Nanobody recognition of a VOC domain-containing protein

A binding site made largely of loops poses a particular chemical problem: a partner must cover exposed nonpolar side chains while satisfying backbone groups that would otherwise bond to water. The target here, a VOC domain-containing protein, presented such loops beside a patch of β-strands, and the binder was a 122-residue nanobody. All structures and binding effects described, however plausible, were computed rather than measured.

Target sequence: MFAPKGSFSSFSVDDVARAREFYGQTLGLAVSDGAMGTLELSMPEGHRIFVYPKDNHEPATFTVLNLVVDDVEAAVDELNAAGVQTKIYDDPNLPTDEKGIARGMGPDIAWFKDPAGNVISVINPGSAAP

Starting nanobody: EVQLVESGGGLVQPGGSLTLSCAASGFTFSNYSMAWYRQAPGKKRELVAGIYTDGRTKYMDSVKGRFTISRDNAKNSVYLQMNSLRAEDTAVYYCARPPRYYPLPGGSEYSWGQGTLVTVSS

Predicted complex (target, then binder):
């Protein structure tokens, strides 16, 4: 029987030192050095994320990390105040407001990029229900 | 190929009524939420009303009590009954199939109709 004992997430960047500054200082997340030159992000509920250096890093076009918040607009305001742009899509086929927040049939969500071009969201899963 | 075809737009006086219809094809209609969006000149496309697979509905504040969304899964159709129309309701109205899951970056998970123009004017 397949029975894993746990899990963690990972994604790559092109410059771990720049990622450390972004996730630790700019975003204010709990950051520590991981094994073999990785960066560990620790979430309040204990979920662990490892960010590793990759010489040929190419960012995906999909979200690699969804950050759960209670109030997406408040989170977006704090991100913008810290210099993180959340209005990164200007496509009528993806309706977002002037702050980049998508409000529709699903949860409120907004996106931003880390310095390596990885797409990250802030999302309130509880905002999906009527 | 997903197709959404709107109809029922036109010119109407303030206080009047219109019914918009959207015929859907190319997917299992009953498995998706459906929505109406609108876009006035110079404004961003905004959600007007939505209907979930279980029949629950959602409305923007300015249309609550005046607009009613409904769906007919047997006809693969979604409708928007618009009553007590105001000049501010003037827009191109789009039928949409929103993403089945959380909205994803890049916007490619929505399907859109061509739009139908509603003009509310004397």
């Amino acid at each position: 029987m397949f029975a894993p004992k746990g899990s963690f997430s990972s994604f790559s960047v092109d410059d771990v030192a720049r990622a450390r500054e972004f996730y630790g200082q700019t975003l204010g997340l709990a950051v520590s050095d991981g094994a073999m030159g990785t960066l560990e992000l620790s979430m309040p509920e204990g979920h662990r994320i490892f960010v590793y250096p990759k010489d040929n890093h190419e960012p995906a076009t999909f979200t690699v990390l969804n950050l759960v918040v209670d109030d997406v607009e408040a989170a977006v305001d704090e991100l913008n105040a810290a210099g993180v742009q959340t209005k990164i899509y200007d496509d009528p086929n993806l309706p977002t407001d002037e702050k980049g927040i998508a409000r529709g049939m699903g949860p409120d969500i907004a996106w931003f990029k880390d310095p390596a071009g990885n797409v990250i969201s802030v999302i309130n899963p509880g905002s999906a229900a009527p | 190929e997903v197709q959404l075809v709107e109809s029922g737009g036109g010119l109407v006086q303030p206080g009047g009524s219109l019914t918009l219809s959207c015929a859907a094809s190319g997917f299992t209609f009953s498995n998706y939420s459906m929505a109406w969006y609108r876009q006035a000149p110079g404004k961003k496309r905004e959600l007007v009303a939505g209907i979930y697979t279980d029949g629950r509905t959602k409305y923007m504040d300015s249309v609550k009590g005046r607009f009613t969304i409904s769906r007919d899964n047997a006809k693969n159709s979604v409708y928007l009954q618009m009553n007590s129309l105001r000049a501010e309701d003037t827009a191109v109205y789009y039928c949409a199939r929103p993403p089945r899951y959380y909205p994803l970056p890049g916007g490619s998970e929505y399907s859109w109709g061509q739009g139908t123009l509603v003009t509310v004017s004397s």

Residues are numbered sequentially along each chain, not by an antibody scheme. In the starting model, nanobody A35, Y52 and P98 surrounded target M105, while framework residues Y37 and W112 met target P95. The third binding loop, CDR3, reached across to target F62, Y89, I109 and W111. Each round altered the working design, meaning the best design up to that point.

Round 1 made the change L104→D in CDR3, where the leucine only grazed target L94 and W111. Carrying the aspartate, the nanobody was predicted to bind better than the starting design, and it became the working design. D104 lay against target F62, while nanobody Y102 left target P107 to meet I109 and hydrogen-bond to N66. Nanobody P103 also reached target L94. The leucine had apparently buried little surface, and a residue more comfortable in water may have let the loop settle differently.

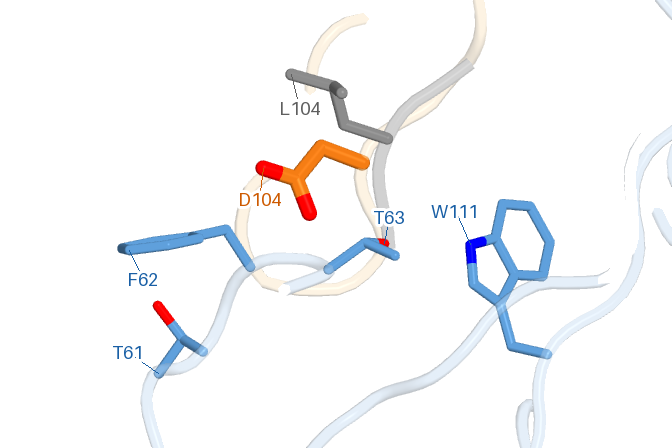
L104→D, with the old side chain in gray, the new one in orange, and target T61, F62, T63 and W111 in blue. Throughout, dashed lines are the polar contacts of just the one model drawn; the text goes by what most predictions agree on, which may be fewer bonds.

Round 2 tried G50→V in CDR2, at a glycine in marginal contact with target M105. As long as the valine was included, the nanobody was expected to fall far short of the working design, and the change was dropped. The variant could not be placed reliably on the target. Glycine has no side chain, so a branched one here plausibly took space that the methionine needed.

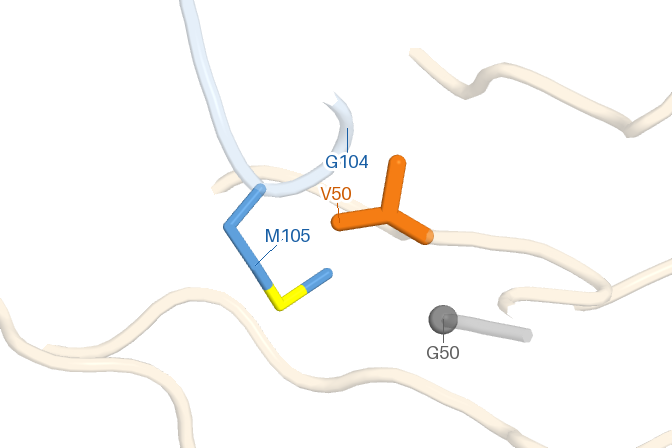
G50→V beside target G104 and M105.

Round 3 introduced R56→Q in CDR2, where the arginine rested on the target's terminal P130. Once glutamine was in place, the predicted interaction persisted essentially unaltered, and the working design kept its arginine. Q56 rested on the same proline, suggesting that this contact did not require a positive charge.

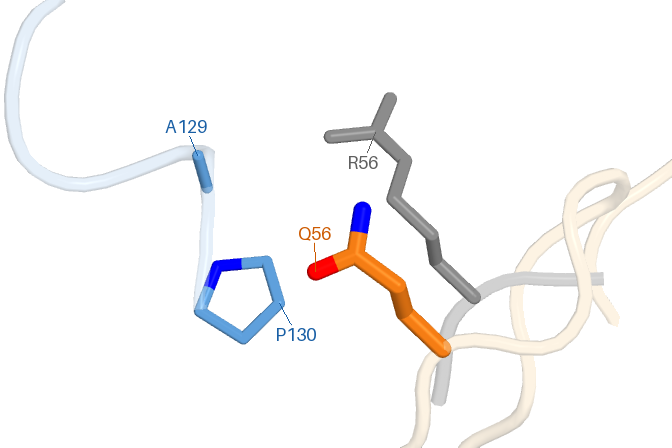
R56→Q beside target A129 and P130.

Round 4 made P105→Y in CDR3, replacing a proline seated against target Y89 and W111. With tyrosine there, modelled binding was severely impaired, and the proline stayed. The new residue touched target V119 and made a backbone hydrogen bond to Y89, but lost the packing against both aromatic rings. Elsewhere, nanobody K44 lost its salt bridge to target D90, R45 its contact with target P92, and Y102 its bond to target N66. Proline's compact, rigid ring probably fitted this aromatic surface in a way the larger tyrosine could not.

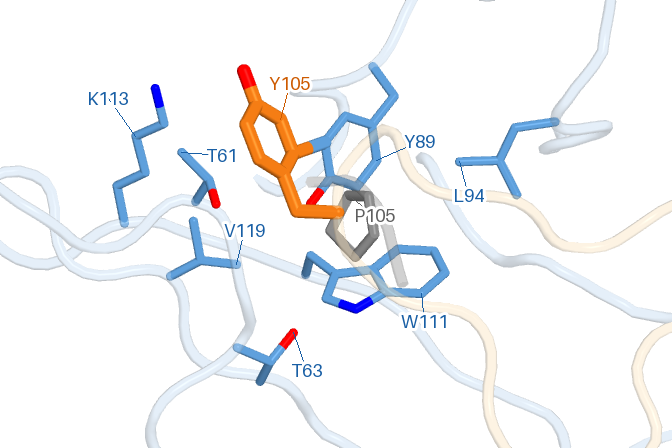
P105→Y among target residues including Y89, W111 and V119.

Round 5 combined G50→L and R56→F in CDR2 with P98→E and P103→Q in CDR3. G50 and P98 bordered target M105, R56 met target P130, and P103 lay against target L94, I109 and W111. As long as these changes were present, the nanobody was predicted to underperform the working design by a wide margin, and none was kept. No dependable binding geometry emerged. Crowding at position 50 would agree with round 2, although any of the other changes could have contributed.

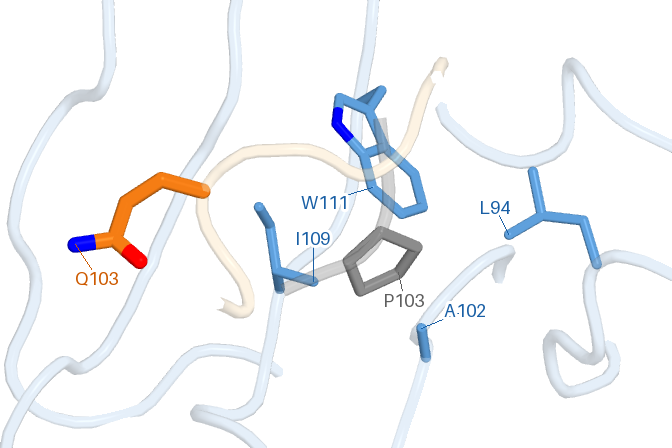
P103→Q, with the variant laid onto the earlier design's pose, near target L94, I109 and W111.

Round 6 tested S33→D in CDR1, where the serine brushed target M105. Once the aspartate was introduced, computed binding remained about the same, and the change was not adopted. D33 made fuller contact with the methionine, while nanobody Y102 lost its contacts with target N66 and I109. The gain and losses may have offset one another, or all may have mattered little.

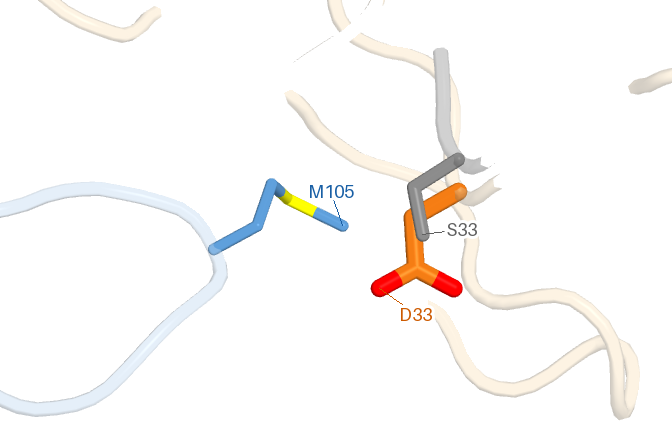
S33→D beside target M105.

Round 7 returned to the CDR2 glycine at the edge of target M105 with G50→N. Carrying asparagine, the nanobody was greatly impaired in predicted binding, and the glycine was retained. The complex was too uncertain to assign contacts. A polar amide had fared like nonpolar valine, pointing to size more than polarity.

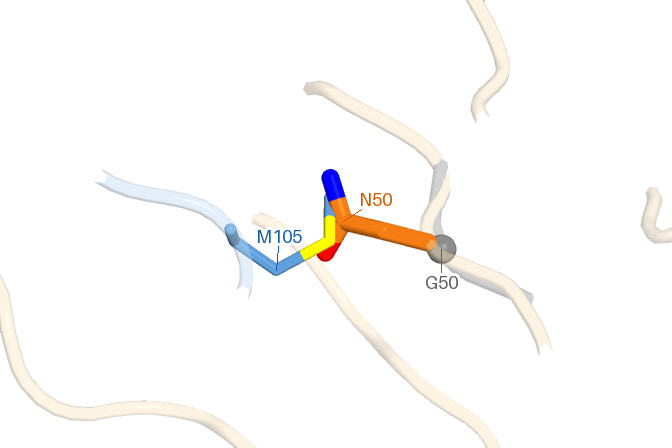
G50→N, with the variant laid onto the earlier design's pose, beside target M105.

Round 8 placed a charge at the same lightly contacting position through G50→E. As long as glutamate was included, the nanobody was expected to trail far behind the working design, which stood unchanged. Again there was no reliable pose. Beyond any crowding, a carboxylate next to target M105 would probably have shed water without finding a compensating partner.

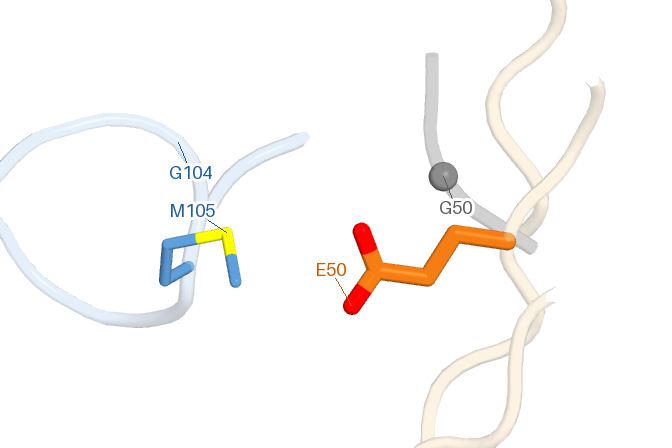
G50→E beside target G104 and M105.

Round 9 made G106→Y in CDR3, where the glycine backbone hydrogen-bonded to the backbone of target T61. Once tyrosine was introduced, the modelled interaction weakened, and the change was set aside. The ring leaned on target T61 and Y89, but the backbone bond disappeared, along with the nanobody's links to target D90, P92 and N66. Glycine may have permitted a loop shape worth more than the added surface.

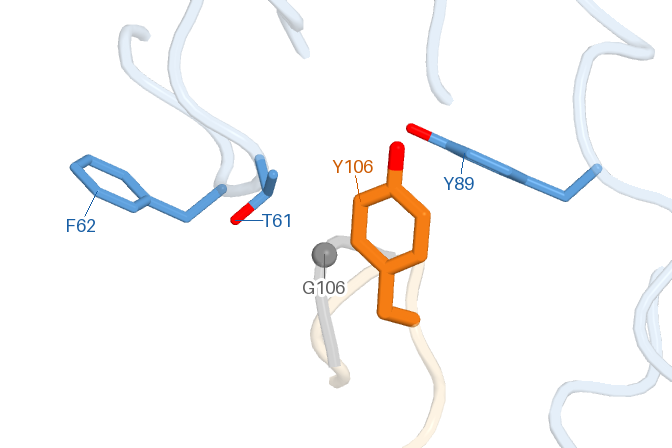
G106→Y near target T61, F62 and Y89.

Round 10 joined I51→V, D54→N and R56→Q in CDR2 to P98→G in CDR3. I51 skimmed target M105 and P98 pressed against it, R56 met target P130, and D54 had no consistent partner. Carrying this set, the nanobody was predicted to bind less well, and the working design stood. Positions 51, 54 and 56 behaved as before, but G98 lost the methionine. Framework contacts with target D90, P92 and P95 also went, despite gains at N93, L94 and P107. Removing the proline's surface and stiffness was a plausible cause, though it was not tested alone.

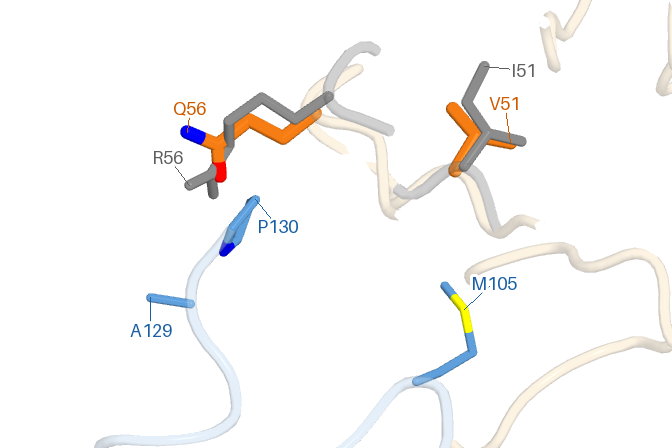
R56→Q and I51→V with target M105, A129 and P130.

Round 11 tried A35→M in CDR1, where the alanine methyl group sat against target M105. As long as the longer residue was present, predicted binding lay far below that of the working design, so alanine remained. No trustworthy arrangement of the complex was found. Like position 50, this position seemed to line a recess for the target methionine, which a long side chain could have filled.

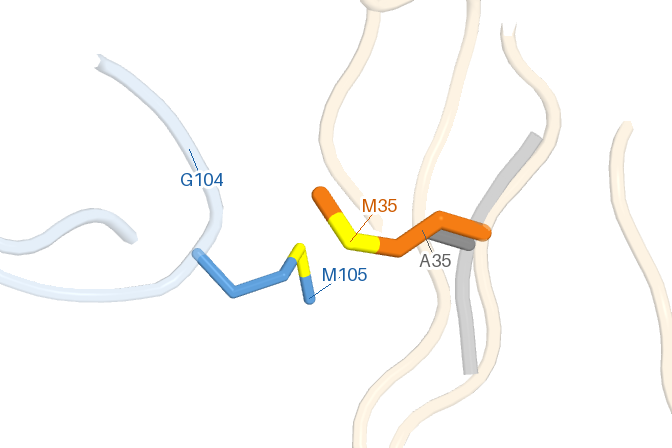
A35→M beside target G104 and M105.

Round 12 made K58→S in CDR2, replacing a lysine that hydrogen-bonded to the backbone of target G104. Once serine was introduced, the computed interaction weakened sharply, and the lysine was kept. S58 lacked that bond and only grazed target M105. Although nanobody Y52 gained contact with target A129, framework links to target D90, N93 and P95 were lost. Serine was presumably too short to reach a backbone group that helped orient the whole nanobody.

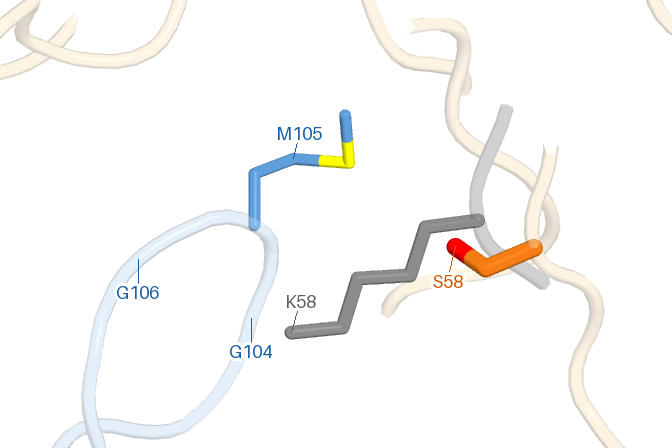
K58→S near target G104, M105 and G106.

Round 13 introduced G50→W at the CDR2 glycine flanking target M105. Carrying tryptophan, the nanobody was predicted to bind far worse, and the change was discarded. Its position on the target was uncertain, as with every other replacement tried here, which supported the inference that this spot had to stay open.

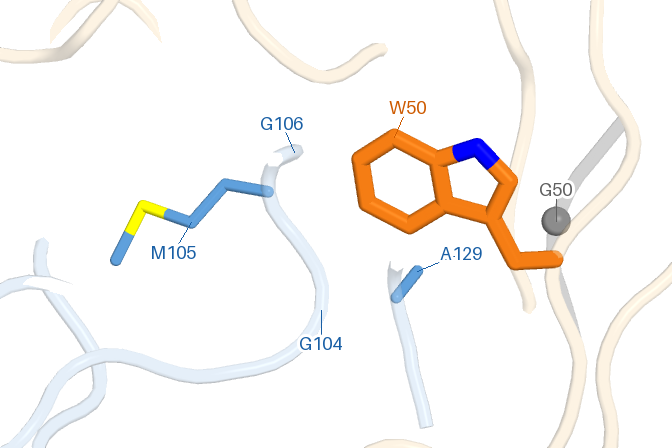
G50→W near target G104, M105, G106 and A129.

Round 14 combined S33→D in CDR1 and R56→Q in CDR2 with P103→T and Y110→W in CDR3. S33 brushed target M105, R56 met target P130, P103 lay on target L94, I109 and W111, and Y110 covered target P95. As long as these changes were included, the nanobody was expected to outbind the working design, and all were carried forward.

The backbone of T103 hydrogen-bonded to target T63 and W111, and the residue fitted against N66 and I109. Nanobody W110 spread across target N93, L94 and P95, D33 and Y102 closed on target M105, and Q56 kept target P130. Contacts made by nanobody K44, R45 and P98 were lost, so the salt bridge appeared dispensable. Threonine offers a backbone NH that proline lacks, and tryptophan a broader ring than tyrosine. Since the other two changes had been neutral alone, these were the likelier contributors, but neither was isolated.

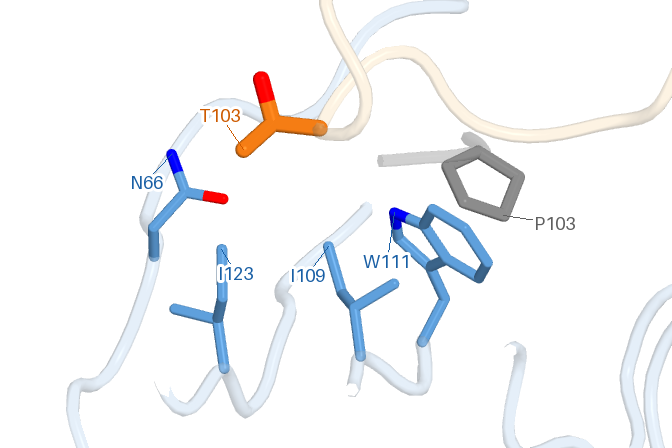
P103→T, with the old binder laid onto the new pose, near target N66, I109, W111 and I123.

Round 15 made Q56→S in CDR2 together with R100→P, T103→P and S108→E in CDR3. Q56 touched target P130 and T103 bonded to target T63 and W111, whereas R100 and S108 had no lasting contacts. Once these changes were introduced, the predicted interaction weakened greatly, and none was retained. P103 lost the hydrogen bonds and scarcely reached target I109 and W111, while S56 drew back from target P130. Nanobody Y102 shifted from target M105 and G106 toward I123, and the salt bridge to target D90 returned. The result fitted a role for the backbone bonds at position 103, though the accompanying changes may have shared responsibility.

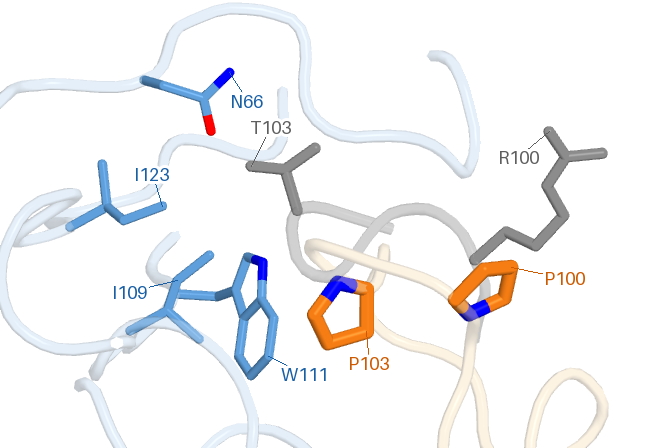
T103→P and R100→P with target N66, I109, W111 and I123.

Round 16 tested Y101→S in CDR3, at a tyrosine with no persistent target contact. Carrying serine, the nanobody improved in predicted binding and became the working design. S101 likewise stayed clear of the target, while nanobody P98 regained target M105 and W110 lost target N93. These contacts did not clearly explain the gain, which may have come indirectly through loop shape.

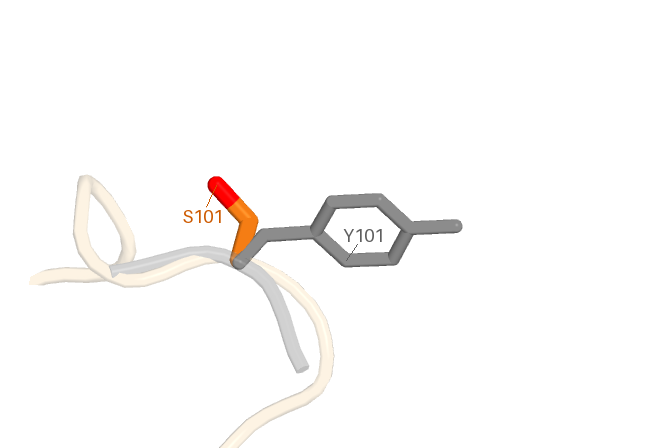
Y101→S, with no target residue close enough to be drawn.

Round 17 combined Y52→S in CDR2 with Y102→R, D104→G and G107→E in CDR3. Y52 lay against target M105 and bonded to its backbone, and Y102 covered target M105, G106 and P107. D104 lightly touched target W111, and G107 skirted target D91, N93 and L94. As long as this set was included, the nanobody was expected to underperform the working design severely, and the set was rejected. No credible pose was obtained. Stripping both aromatic rings from the methionine's loop was a likely cause, but the effects could not be separated.

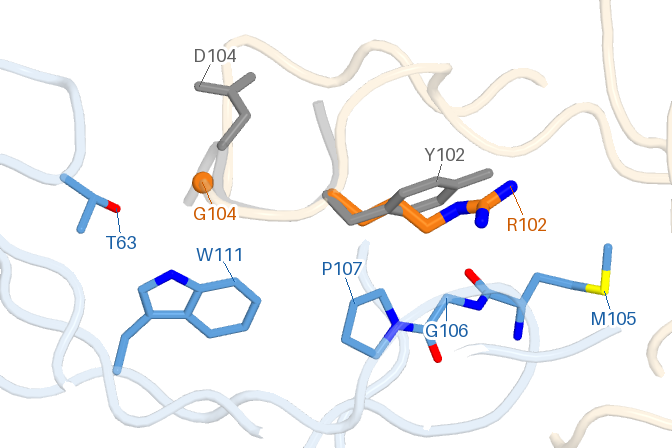
Y102→R and D104→G with target T63, M105, G106, P107 and W111.

The best design overall came from round 16 and carried S33→D, R56→Q, Y101→S, P103→T, L104→D and Y110→W. It was predicted to bind far better than the starting nanobody, and its interface was modelled with confidence.

Final nanobody: EVQLVESGGGLVQPGGSLTLSCAASGFTFSNYDMAWYRQAPGKKRELVAGIYTDGQTKYMDSVKGRFTISRDNAKNSVYLQMNSLRAEDTAVYYCARPPRSYTDPGGSEWSWGQGTLVTVSS

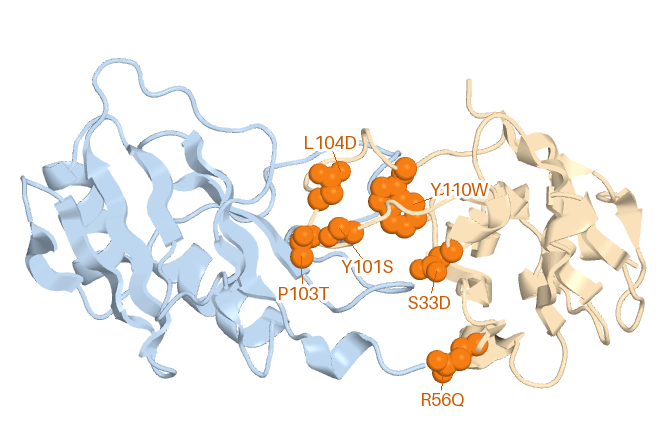
The whole final complex, with the target in pale blue, the nanobody in pale orange and the side chains that differ from the start as orange spheres.

The predictions favored a binder that enclosed target M105 while leaving it room. On the nanobody, that meant glycine at 50 and a small residue at 35, with the rings of Y52, P98 and Y102 around them and a long hydrogen-bond donor at 58 reaching the backbone of target G104. Nanobody Y37 and W112 supplied aromatic cover for target P95. In CDR3, the favored arrangement had a compact proline at 105 against target Y89 and W111, glycine at 106, and small polar residues at 101 and 104. It also included backbone hydrogen bonds from T103 and tryptophan at 110, whose benefits were seen only in combination. Position 33 tolerated aspartate and position 56 glutamine, and the salt bridge to target D90 was not required. The predictions argued against adding bulk at 35, 50, 105 or 106 and against shortening 58, and, less certainly, against removing the rings around the target methionine.